Notebook: an antibody Fv against a Cytophagales histidine kinase

The target is a histidine kinase from Cytophagales; the sequence used may be only one domain of it. The binder is an antibody Fv, a VH and a VL chain, and residues are numbered sequentially along each chain as shown.

Target: MVDVLYVEDNPNDADIFSRLIRKLNRPITYTVISSGSEAIEYLTGKGRYEQQRTVLPKLVLMDLNLDGVSGFDVVEQARALERTRHIPIVAFSTSDNPNDIKSAYDAGINAYVVKPGSYQETGDVLEKLCDFWLGNNTRTDYK

Starting design: VH: EVQLEQSGAELMKPGASVKISCKATGYTSDFNDMEWIKQRPGHSLEWIGEIEADSGKTYYNEKVKGKVTFTADASSNTAYMQLSSLTSEDSAVYYCARDGSGKSYWGQGTTLTVSS VL: DIELTQSPATLSVTPGDSVSLSCRASQSVSNNLHWYQQKSHESPRLLIKYASTLLSGIPSRFSGSGSGTDFTLSINSVETEDFGVYFCQQRISLPITFGGGTKLDIK

Backbone model:
């Protein structure tokens, strides 16, 4: 079981995430995927993952603004499948636009987090997200 | 563009201490962690640890605790690594490295030779 | 500590050949496996992040694949500037660790 799937096409944001995650007091396993199409393949076990046994994440952290296949599309695909329907999905986006937030909730996210402006604040937010979604949140069983 | 410039080669005797510097220019504000890596001839690259330049918080590979001390001067964008009680096992090239803008930047390396 | 085992230790090829370099982790690193190139008397240069993401400015003949414990760096049609040592690195947990390297030599 992978703890966190982070879908993020900005390489600097991916590096910030990975550096901050490995400094948490809790060991966190994670996968970073840089495109919406690959994220769908990973979650569905299709395409480039068809010959692999992908491990479903306990939490999806989703940048909604991806080139090509959008984060909204990834959320909708995950909600359409029984195997992924109940995975916690948290939007992690620079946008605070009310329309984007509403559209994300309509697509089926569990929470929306606006990316902080600083490295320290991002670390604080990531720690809180991991503590709640990996520690306190009760998940369904999956295979 | 970020550039990392390290202090020059050192020839040291066993038991001495040495301090290697790494100065960053073209700094980005995304993050300011500085990593240190050791490379002995015929051996793999070894991560020594890192320092958060702003806070001074350090993370050491357990294998080097007591051997290595990191410090930083944020006002001059310079990180330091001090090695103590030198032995021939400390002879290596030492690199500083930093991430930024989706890339990895490495210093030119500092050669340390410890011989009697 | 997570050990990374690279094979082969040395690979001798003629320019124009295609090659694959292996890196195996002692436990899952998910996709947090990165590839570096180091030429003689130079600092390491990052080629690929997160198993398969090619950095800007790196030739498209380089590619990476794998996840979990088994990873591959591929070079399609090796050029003379590609000779050197290739290292894999995991960054999923501290301490950060590197593989022992694969030396790519001219035949």
């Amino acid at each position: 079981m992978v703890d966190v799937l982070y879908v993020e096409d900005n390489p600097n944001d991916a590096d910030i995430f990975s550096r901050l995650i490995r400094k948490l007091n809790r060991p966190i396993t994670y996968t970073v995927i840089s495109s919406g199409s690959e994220a769908i393949e990973y979650l569905t076990g299709k395409g480039r993952y068809e010959q692999q046994r992908t491990v479903l994440p306990k939490l999806v952290l989703m940048d909604l603004n991806l080139d090509g296949v959008s984060g909204f599309d990834v959320v909708e695909q995950a909600r359409a499948l029984e195997r992924t329907r109940h995975i916690p999905i948290v939007a992690f986006s620079t946008s605070d636009n009310p329309n984007d937030i509403k559209s994300a909730y309509d697509a089926g996210i569990n929470a929306y987090v606006v990316k902080p402006g600083s490295y320290q604040e991002t670390g604080d937010v990531l720690e809180k997200l991991c503590d709640f979604w990996l520690g306190n949140n009760t998940r369904t069983d999956y295979k | 563009e970020v550039q990392l410039e390290q202090s020059g080669a050192e020839l040291m005797k066993p038991g001495a201490s040495v301090k290697i510097s790494c100065k960053a220019t073209g700094y980005t504000s995304d993050f300011n962690d500085m990593e240190w890596i050791k490379q002995r001839p015929g051996h793999s690259l070894e991560w020594i640890g890192e320092i958060e330049a702003d806070s001074g918080k350090t993370y050491y590979n357990e294998k080097v605790k007591g051997k290595v001390t990191f410090t930083a001067d944020a006002s001059s964008n310079t990180a330091y690594m001090q090695l103590s009680s030198l032995t021939s096992e400390d002879s290596a090239v030492y690199y500083c490295a930093r991430d930024g803008s989706g890339k990895s930047y490495w210093g030119q390396g500092t050669t340390l030779t410890v011989s009697s | 500590d997570i050990e990374l085992t690279q094979s082969p230790a040395t690979l001798s090829v003629t320019p124009g050949d295609s090659v694959s370099l292996s890196c195996r982790a002692s436990q899952s690193v998910s996709n947090n496996l990165h590839w570096y190139q180091q030429k003689s008397h130079e600092s390491p240069r990052l080629l690929i992040k997160y198993a398969s993401t090619l950095l800007s400015g790196i030739p498209s003949r380089f590619s990476g694949s794998g996840s979990g414990t088994d990873f591959t760096l591929s070079i399609n049609s090796v050029e003379t500037e590609d000779f050197g040592v290739y290292f894999c690195q995991q960054r999923i947990s501290l301490p950060i660790t590197f593989g022992g390297g694969t030396k790519l030599d001219i035949k």

Nothing here was tested at the bench: the structures, and every effect on binding, are a model's predictions.

In the starting model, the Fv sits over one helix of the target, the strand beside it, and Y119 near the far end of the chain. The helix offers a basic cluster, R19, R22 and K23, with the acidic D15 close by. VH faces it with acids: D33 and E35 in CDR-H1, E50 and E52 in CDR-H2, and D99 in CDR-H3. VL covers the strand, T29 to V32, mostly through N31 and N32 in CDR-L1, Y50 in CDR-L2 and I92 in CDR-L3. VL K49, a framework residue, pairs with D15. VL R91 lies near R19 and R22, which share its positive charge.

In each round, edits are made to the current lead, the best design so far, and the result is compared with it. The starting design is the first lead.

1. Round 1 takes two VH edits, F31L in CDR-H1 and E52Q in CDR-H2. F31 rests against the target's I16 and Y119, and E52 forms a salt bridge with K23. The pair comes out level with the current lead in the prediction, so the lead stays. L31 finds no lasting contact, while Q52 trades the salt bridge for a hydrogen bond to K23 and leans on Y119. VH E50 also picks up a salt bridge with R22. New contacts may offset lost ones, though the two edits can't be separated.

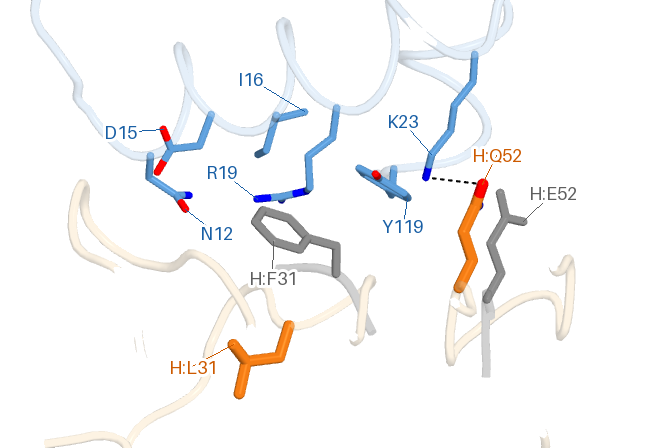
Close-up of VH F31L and E52Q with target residues N12, D15, I16, R19, K23 and Y119; the old side chains are gray, the new ones orange and the target blue. Only one of the repeated predictions is pictured each time, with dashes for its possible hydrogen bonds; the text goes by what most predictions agree on, which may be fewer bonds.

2. Round 2 combines VH D30H (CDR-H1), VH Y59W (CDR-H2) and VL N31W (CDR-L1). D30 has no steady partner, Y59 lies against K23, and N31 touches T31 and hydrogen-bonds to the backbone of V32. Computed binding goes down by a large margin, and the lead stays. The model can't settle on how this variant sits, so there are no new contacts to read and no way to say which edit does the harm.

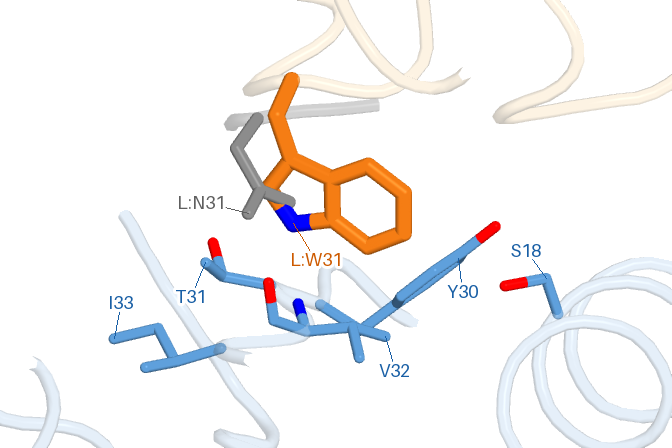
Close-up of VL N31W with target residues S18, Y30, T31, V32 and I33.

3. Round 3 makes three VL edits: S30V and N31Y in CDR-L1, and R91D in CDR-L3. S30 hydrogen-bonds to the backbone of Y30, N31 holds T31 and the backbone of V32, and R91 sits near the like-charged R19 and R22. The trio underperforms the current lead in silico and is dropped. The binder shifts on the target; V30 and Y31 only graze T31, D91 reaches nothing steady, and VL I96 loses R22. Losing the polar contacts of S30 and N31 probably contributes, but the cost can't be assigned to one edit.

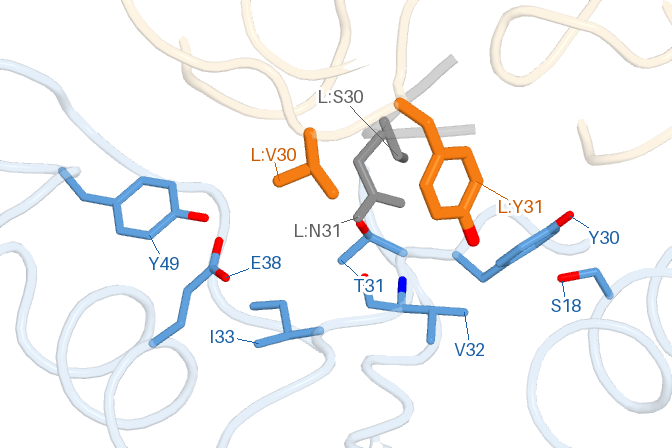
Close-up of VL S30V and N31Y with target residues S18, Y30, T31, V32, I33, E38 and Y49.

4. Round 4 pairs VH S101N in CDR-H3 with VL K49N in the framework. S101 makes a hydrogen bond to N12 through its own backbone, and K49 has its salt bridge with D15. No real change is computed, and the lead is kept. N101 preserves the backbone bond, as expected of a contact that doesn't use the side chain. N49 touches nothing lasting, so the salt bridge to D15 seems dispensable here, unless its partner edit hides a cost.

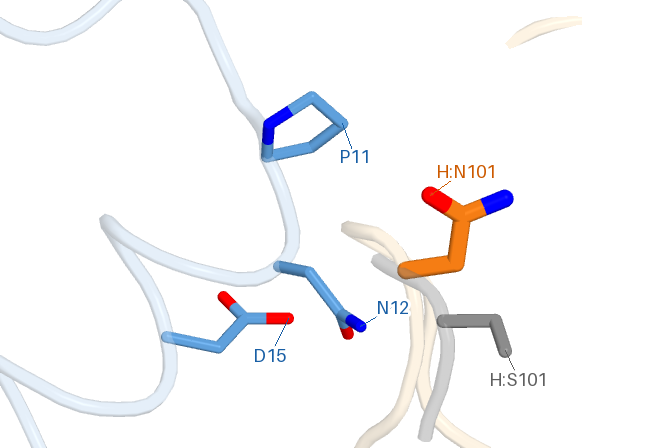
Close-up of VH S101N with target residues P11, N12 and D15.

5. Round 5 joins VH G102S in CDR-H3 to VL I92R in CDR-L3. G102 lightly touches P11, N12 and D15, and I92 rests on T29 and Y30. The pair is computed to be unfavorable, and the lead stays. S102 has no steady contact, and R92 merely brushes R22, T29 and Y30. A likely reason is that arginine gives up a greasy contact and brings positive charge toward the basic R22, though G102S may share the blame.

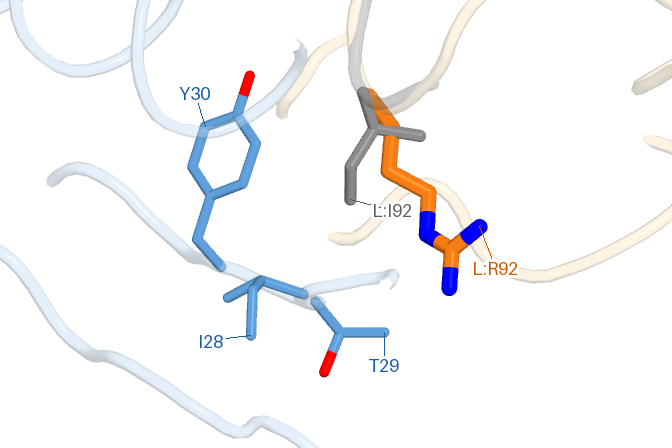
Close-up of VL I92R with target residues I28, T29 and Y30.

6. Round 6 changes three VH residues: E50S in CDR-H2, with D99S and S101D in CDR-H3. E50 bridges to R19 and K23, D99 bridges to R19, and S101 uses its backbone to bond to N12. The triple comes out behind in the prediction, so the lead is unchanged. S50 finds no partner, S99 only skims D15, and D101 keeps the backbone bond. Removing two negative charges that face basic residues is the probable cause, with their shares unknown.

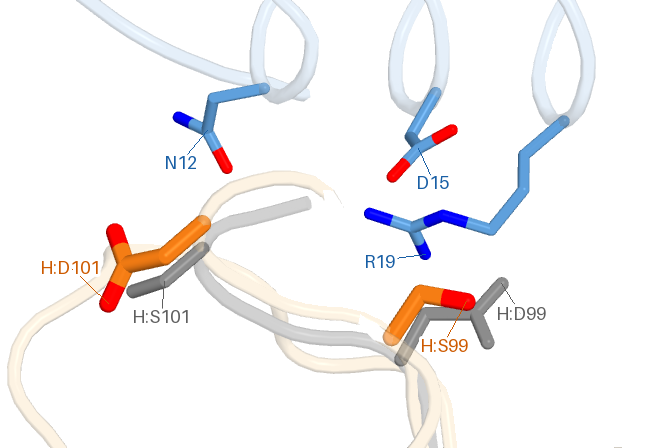
Close-up of VH D99S and S101D with target residues N12, D15 and R19.

7. Round 7 brings VH S101N and G102A, both in CDR-H3, together with VL Y50F in CDR-L2. S101 holds N12 by its backbone, G102 lightly touches P11, N12 and D15, and Y50 hydrogen-bonds to S18 and the backbone of A14 while resting on V32. Computed binding goes down, and the edits are not kept. N101 now lies against N12 without the backbone bond, A102 grazes D15, and F50 grazes D15 and S18. Phenylalanine has no hydroxyl to replace tyrosine's hydrogen bonds, but three edits together leave the cause open.

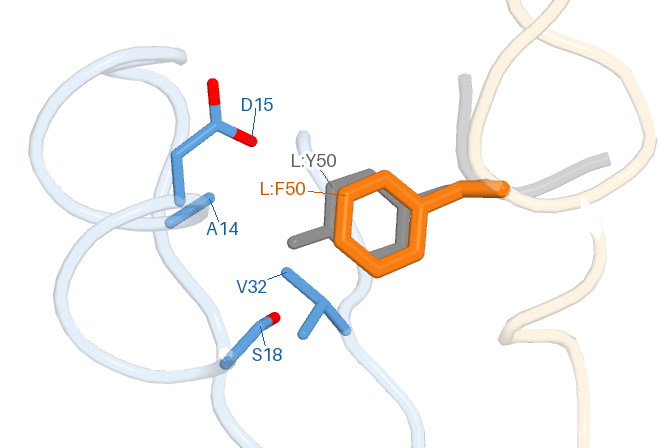
Close-up of VL Y50F with target residues A14, D15, S18 and V32.

8. Round 8 tries VH D30I in CDR-H1 with VL S30R in CDR-L1. D30 has no steady partner, while S30 bonds to the backbone of Y30. The pair falls far behind the current lead in the prediction, and the lead stays. Again the model gives no dependable placement, so the contacts explain nothing and neither edit can be singled out.

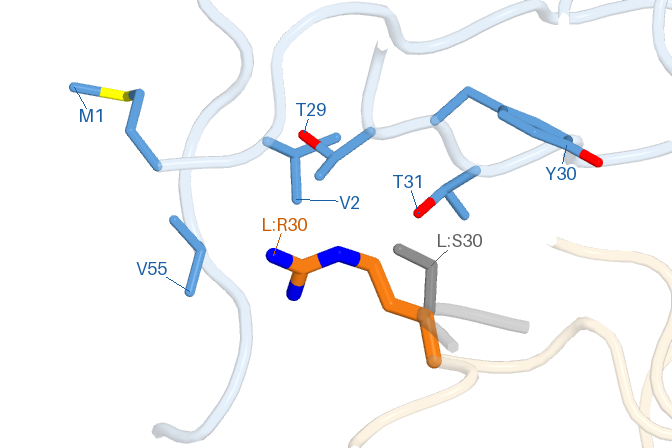
Close-up of VL S30R with target residues M1, V2, T29, Y30, T31 and V55.

9. Round 9 is a single edit, VH D33M in CDR-H1. D33 is busy: salt bridges to R19 and K23, a hydrogen bond to Y119, and packing against R19. Even so, the model sees no meaningful difference, and the lead stays with D33. M33 still lies against R19 but has no charge to offer, and VL I96 loses R22. Perhaps the neighboring acids E35, E50 and D99 satisfy the basic cluster well enough without D33.

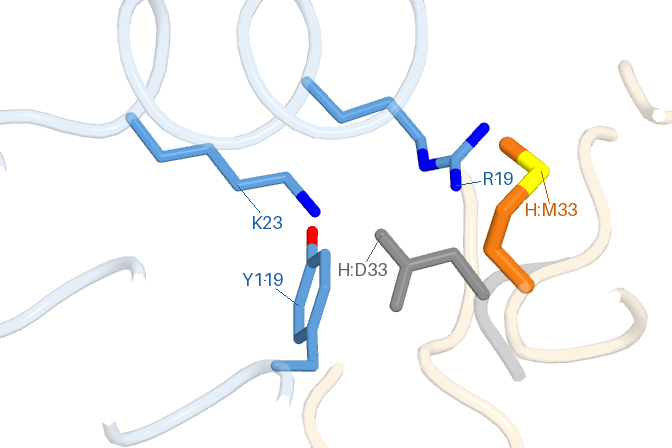
Close-up of VH D33M with target residues R19, K23 and Y119.

10. Round 10 sets VH G100S in CDR-H3 beside VL Y50M in CDR-L2. G100 grazes N12; Y50 bonds to S18 and the backbone of A14 and rests on V32. In silico the result is a draw, so the lead is retained. Neither S100 nor M50 finds a lasting contact, and VL N31 loses its grip on T31 and V32. In return, VH S101 hydrogen-bonds to N12 and VL R91 settles against R22. These gains may balance the losses; the contacts don't settle it.

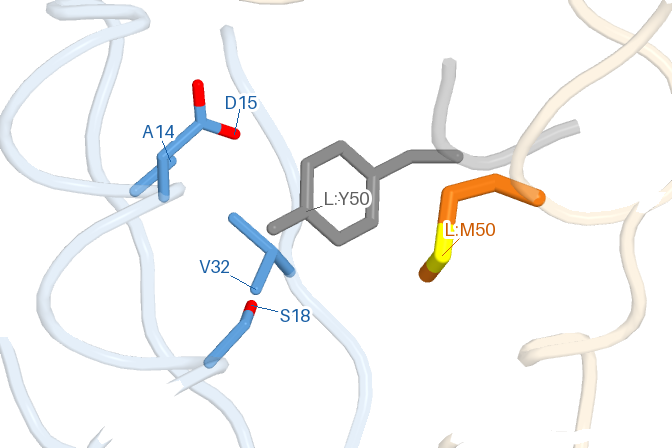
Close-up of VL Y50M with target residues A14, D15, S18 and V32.

11. Round 11 edits VH Y59R in CDR-H2, VL N31H in CDR-L1 and VL L94I in CDR-L3. Y59 lies on K23, N31 holds T31 and the backbone of V32, and L94 grazes R22. The set is computed to be unfavorable, and the lead stands. H31 gains hydrogen bonds to T31, E38 and Y49, yet R59 puts positive charge beside K23, I94 touches nothing steady, and VH E50 loses its salt bridge with K23. Like-charge repulsion at R59 is a plausible contributor, not an isolated one.

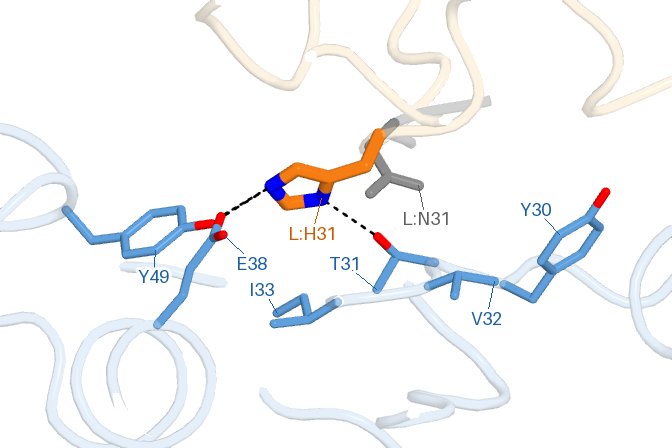
Close-up of VL N31H with target residues Y30, T31, V32, I33, E38 and Y49.

12. Round 12 tests VH D99Y in CDR-H3 alone. D99 forms a salt bridge with R19. The edit underperforms in silico, and D99 stays in the lead. Y99 reaches R19 only through a backbone hydrogen bond. VH E35 gains a salt bridge with R22, but VL K49 loses D15 and VL I96 loses R22. The likely reason is the missing negative charge opposite R19, which also fits the triple edit that included D99S.

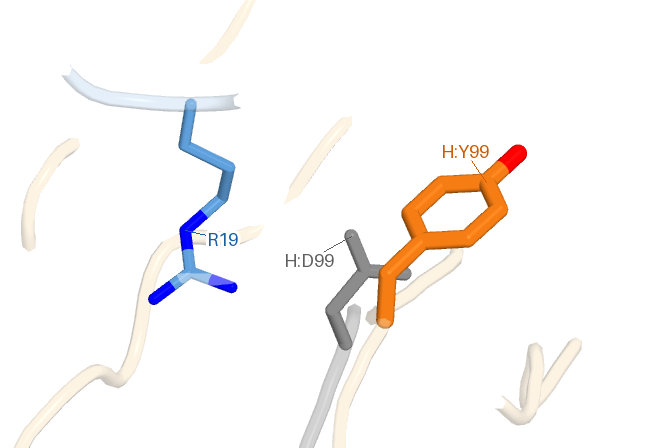
Close-up of VH D99Y with target residue R19.

13. Round 13 is another single edit, VL S30A in CDR-L1. S30 hydrogen-bonds to the backbone of Y30. The edit outperforms the current lead in silico and is carried forward. A30 just grazes V2, Y30 and T31, while VL L94 now rests against R22. The serine's hydrogen bond was apparently worth little, and alanine stays small and nonpolar; beyond that, the contacts don't account for the gain.

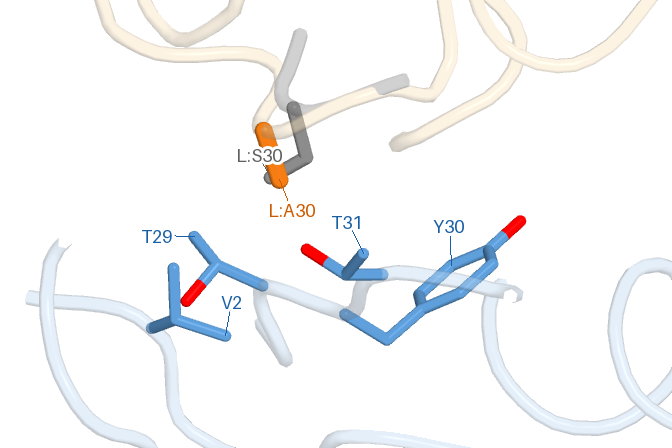
Close-up of VL S30A with target residues V2, T29, Y30 and T31.

14. Round 14 adds VL N31M (CDR-L1) and VL Y50L (CDR-L2) to the lead with A30. N31 touches T31 and bonds to the backbone of V32; Y50 bonds to S18 and rests on V32. Predicted binding drops steeply, and the lead stays. M31 keeps T31 but not the bond to V32, and L50 only skims V32. Two greasy side chains replace two that made hydrogen bonds, which may be the trouble, though their effects can't be divided.

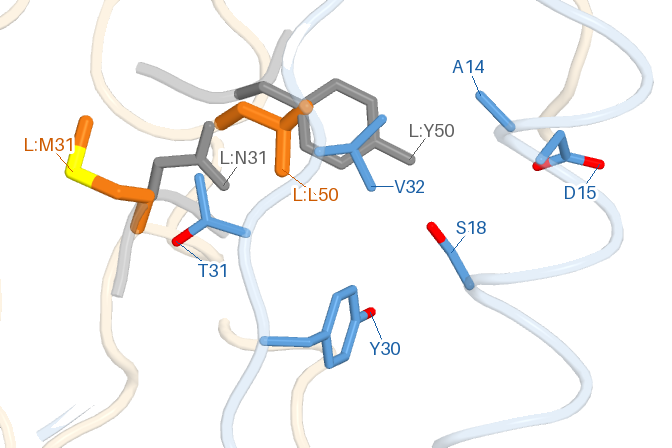
Close-up of VL N31M and Y50L with target residues A14, D15, S18, Y30, T31 and V32.

15. Round 15 trims one side chain, VL I96V in CDR-L3. I96 rests against R22. The prediction barely distinguishes the variant from the current lead, which keeps I96. V96 still grazes R22. Valine is slightly smaller than isoleucine but just as greasy, so a small effect is unsurprising.

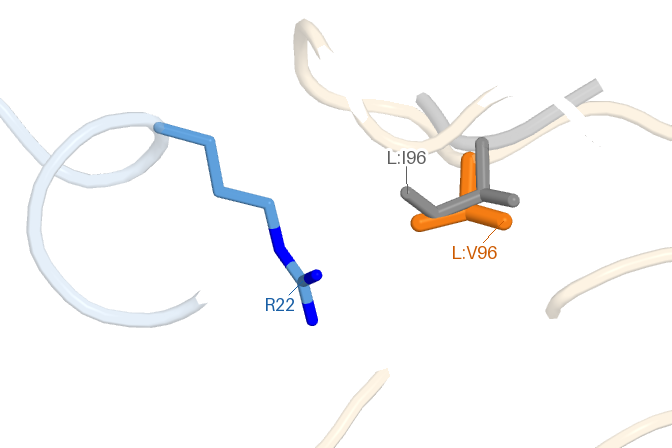
Close-up of VL I96V with target residue R22.

16. Round 16 combines VH F31Y in CDR-H1, VL Y50R in CDR-L2 and VL S93Y in CDR-L3. F31 rests on I16, R19 and Y119, Y50 bonds to S18 and touches V32, and S93 grazes R22. The trio comes out ahead in the prediction and becomes the current lead. Y31 keeps all three neighbors, R50 stays against V32, and Y93 covers P27 and I28 and hydrogen-bonds to T29. VH D30 also gains N12 and I16, and the backbone of VH G102 bonds to D15. The larger, aromatic Y93 probably helps by adding contact, but no edit was tried alone.

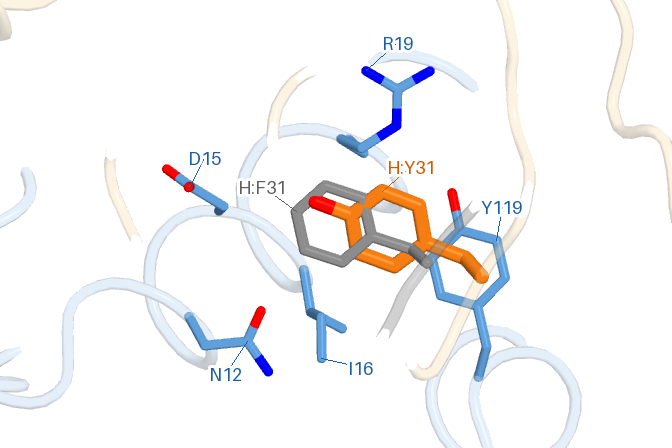
Close-up of VH F31Y with target residues N12, D15, I16, R19 and Y119.

17. Round 17 pairs VH M34I in CDR-H1 with VL R91E in CDR-L3. M34 has no steady target contact, and R91 sits near the like-charged R19 and R22. The pair is computed to be favorable, and both edits join the lead. I34 still touches nothing lasting, while E91 forms a salt bridge with R22. VH E35 also bridges to R22, and the backbone of VH S101 bonds to D15; VL S67 loses Q52. Swapping repulsion for attraction at R22 is the likely reason, though M34I could contribute unseen.

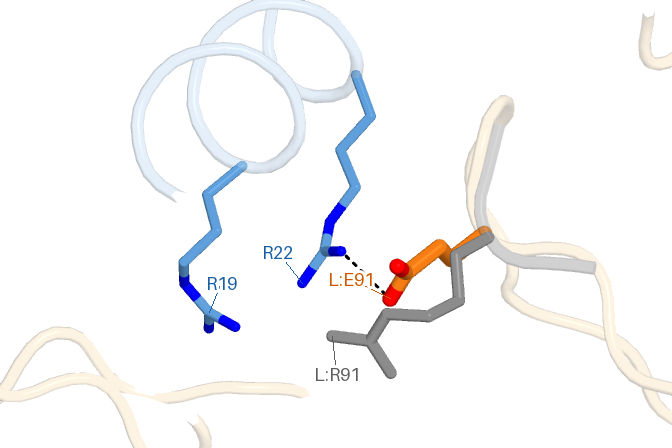
Close-up of VL R91E with target residues R19 and R22.

The overall best is the lead after round 17, carrying VH F31Y and M34I with VL S30A, Y50R, R91E and S93Y. Its computed binding is far better than the starting design's.

Final design: VH: EVQLEQSGAELMKPGASVKISCKATGYTSDYNDIEWIKQRPGHSLEWIGEIEADSGKTYYNEKVKGKVTFTADASSNTAYMQLSSLTSEDSAVYYCARDGSGKSYWGQGTTLTVSS VL: DIELTQSPATLSVTPGDSVSLSCRASQSVANNLHWYQQKSHESPRLLIKRASTLLSGIPSRFSGSGSGTDFTLSINSVETEDFGVYFCQQEIYLPITFGGGTKLDIK

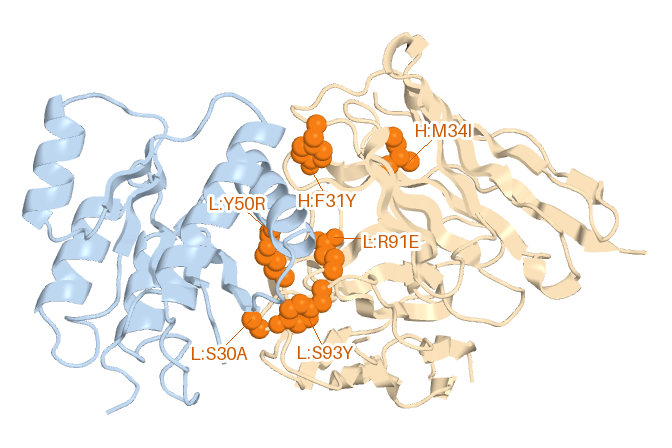
The whole final complex, with the target pale blue, the binder pale orange and the side chains that differ from the start shown as orange spheres.

What this target wants, as far as the predictions go, is negative charge over its basic cluster. In the final model, VH D33, E35, E50, E52 and D99 and VL E91 all pair with R19, R22 or K23. D99 has the clearest support, since replacing it alone costs predicted binding. E50 is backed only by a combined edit, D33 tolerates methionine, and E52 appears to tolerate glutamine. At VL 91, glutamate is favored over arginine, but aspartate reached nothing in a losing combination, so the longer acid is the safer choice.

On the strand side, the predictions favor keeping VL N31: tryptophan, tyrosine, histidine and methionine all appear in losing sets, though never alone. VL 30 is best kept small, with alanine the one isolated gain; valine and arginine fared badly in company. Greasy I92 suits T29 and Y30, and a tyrosine at VL 93 adds cover over P27, I28 and T29. At VL 50, arginine belongs to a winning set and in the final model pairs with D15; phenylalanine and leucine sit in losing sets, while methionine came out level.

At VH 31, an aromatic residue that rests on I16, R19 and Y119 is a sensible choice, although leucine cost nothing visible. The things to avoid are positive charge facing R22 or K23, as in VL I92R and VH Y59R, and loss of the acid at VH 99. Both arginine edits came with others, so that warning rests partly on charge alone.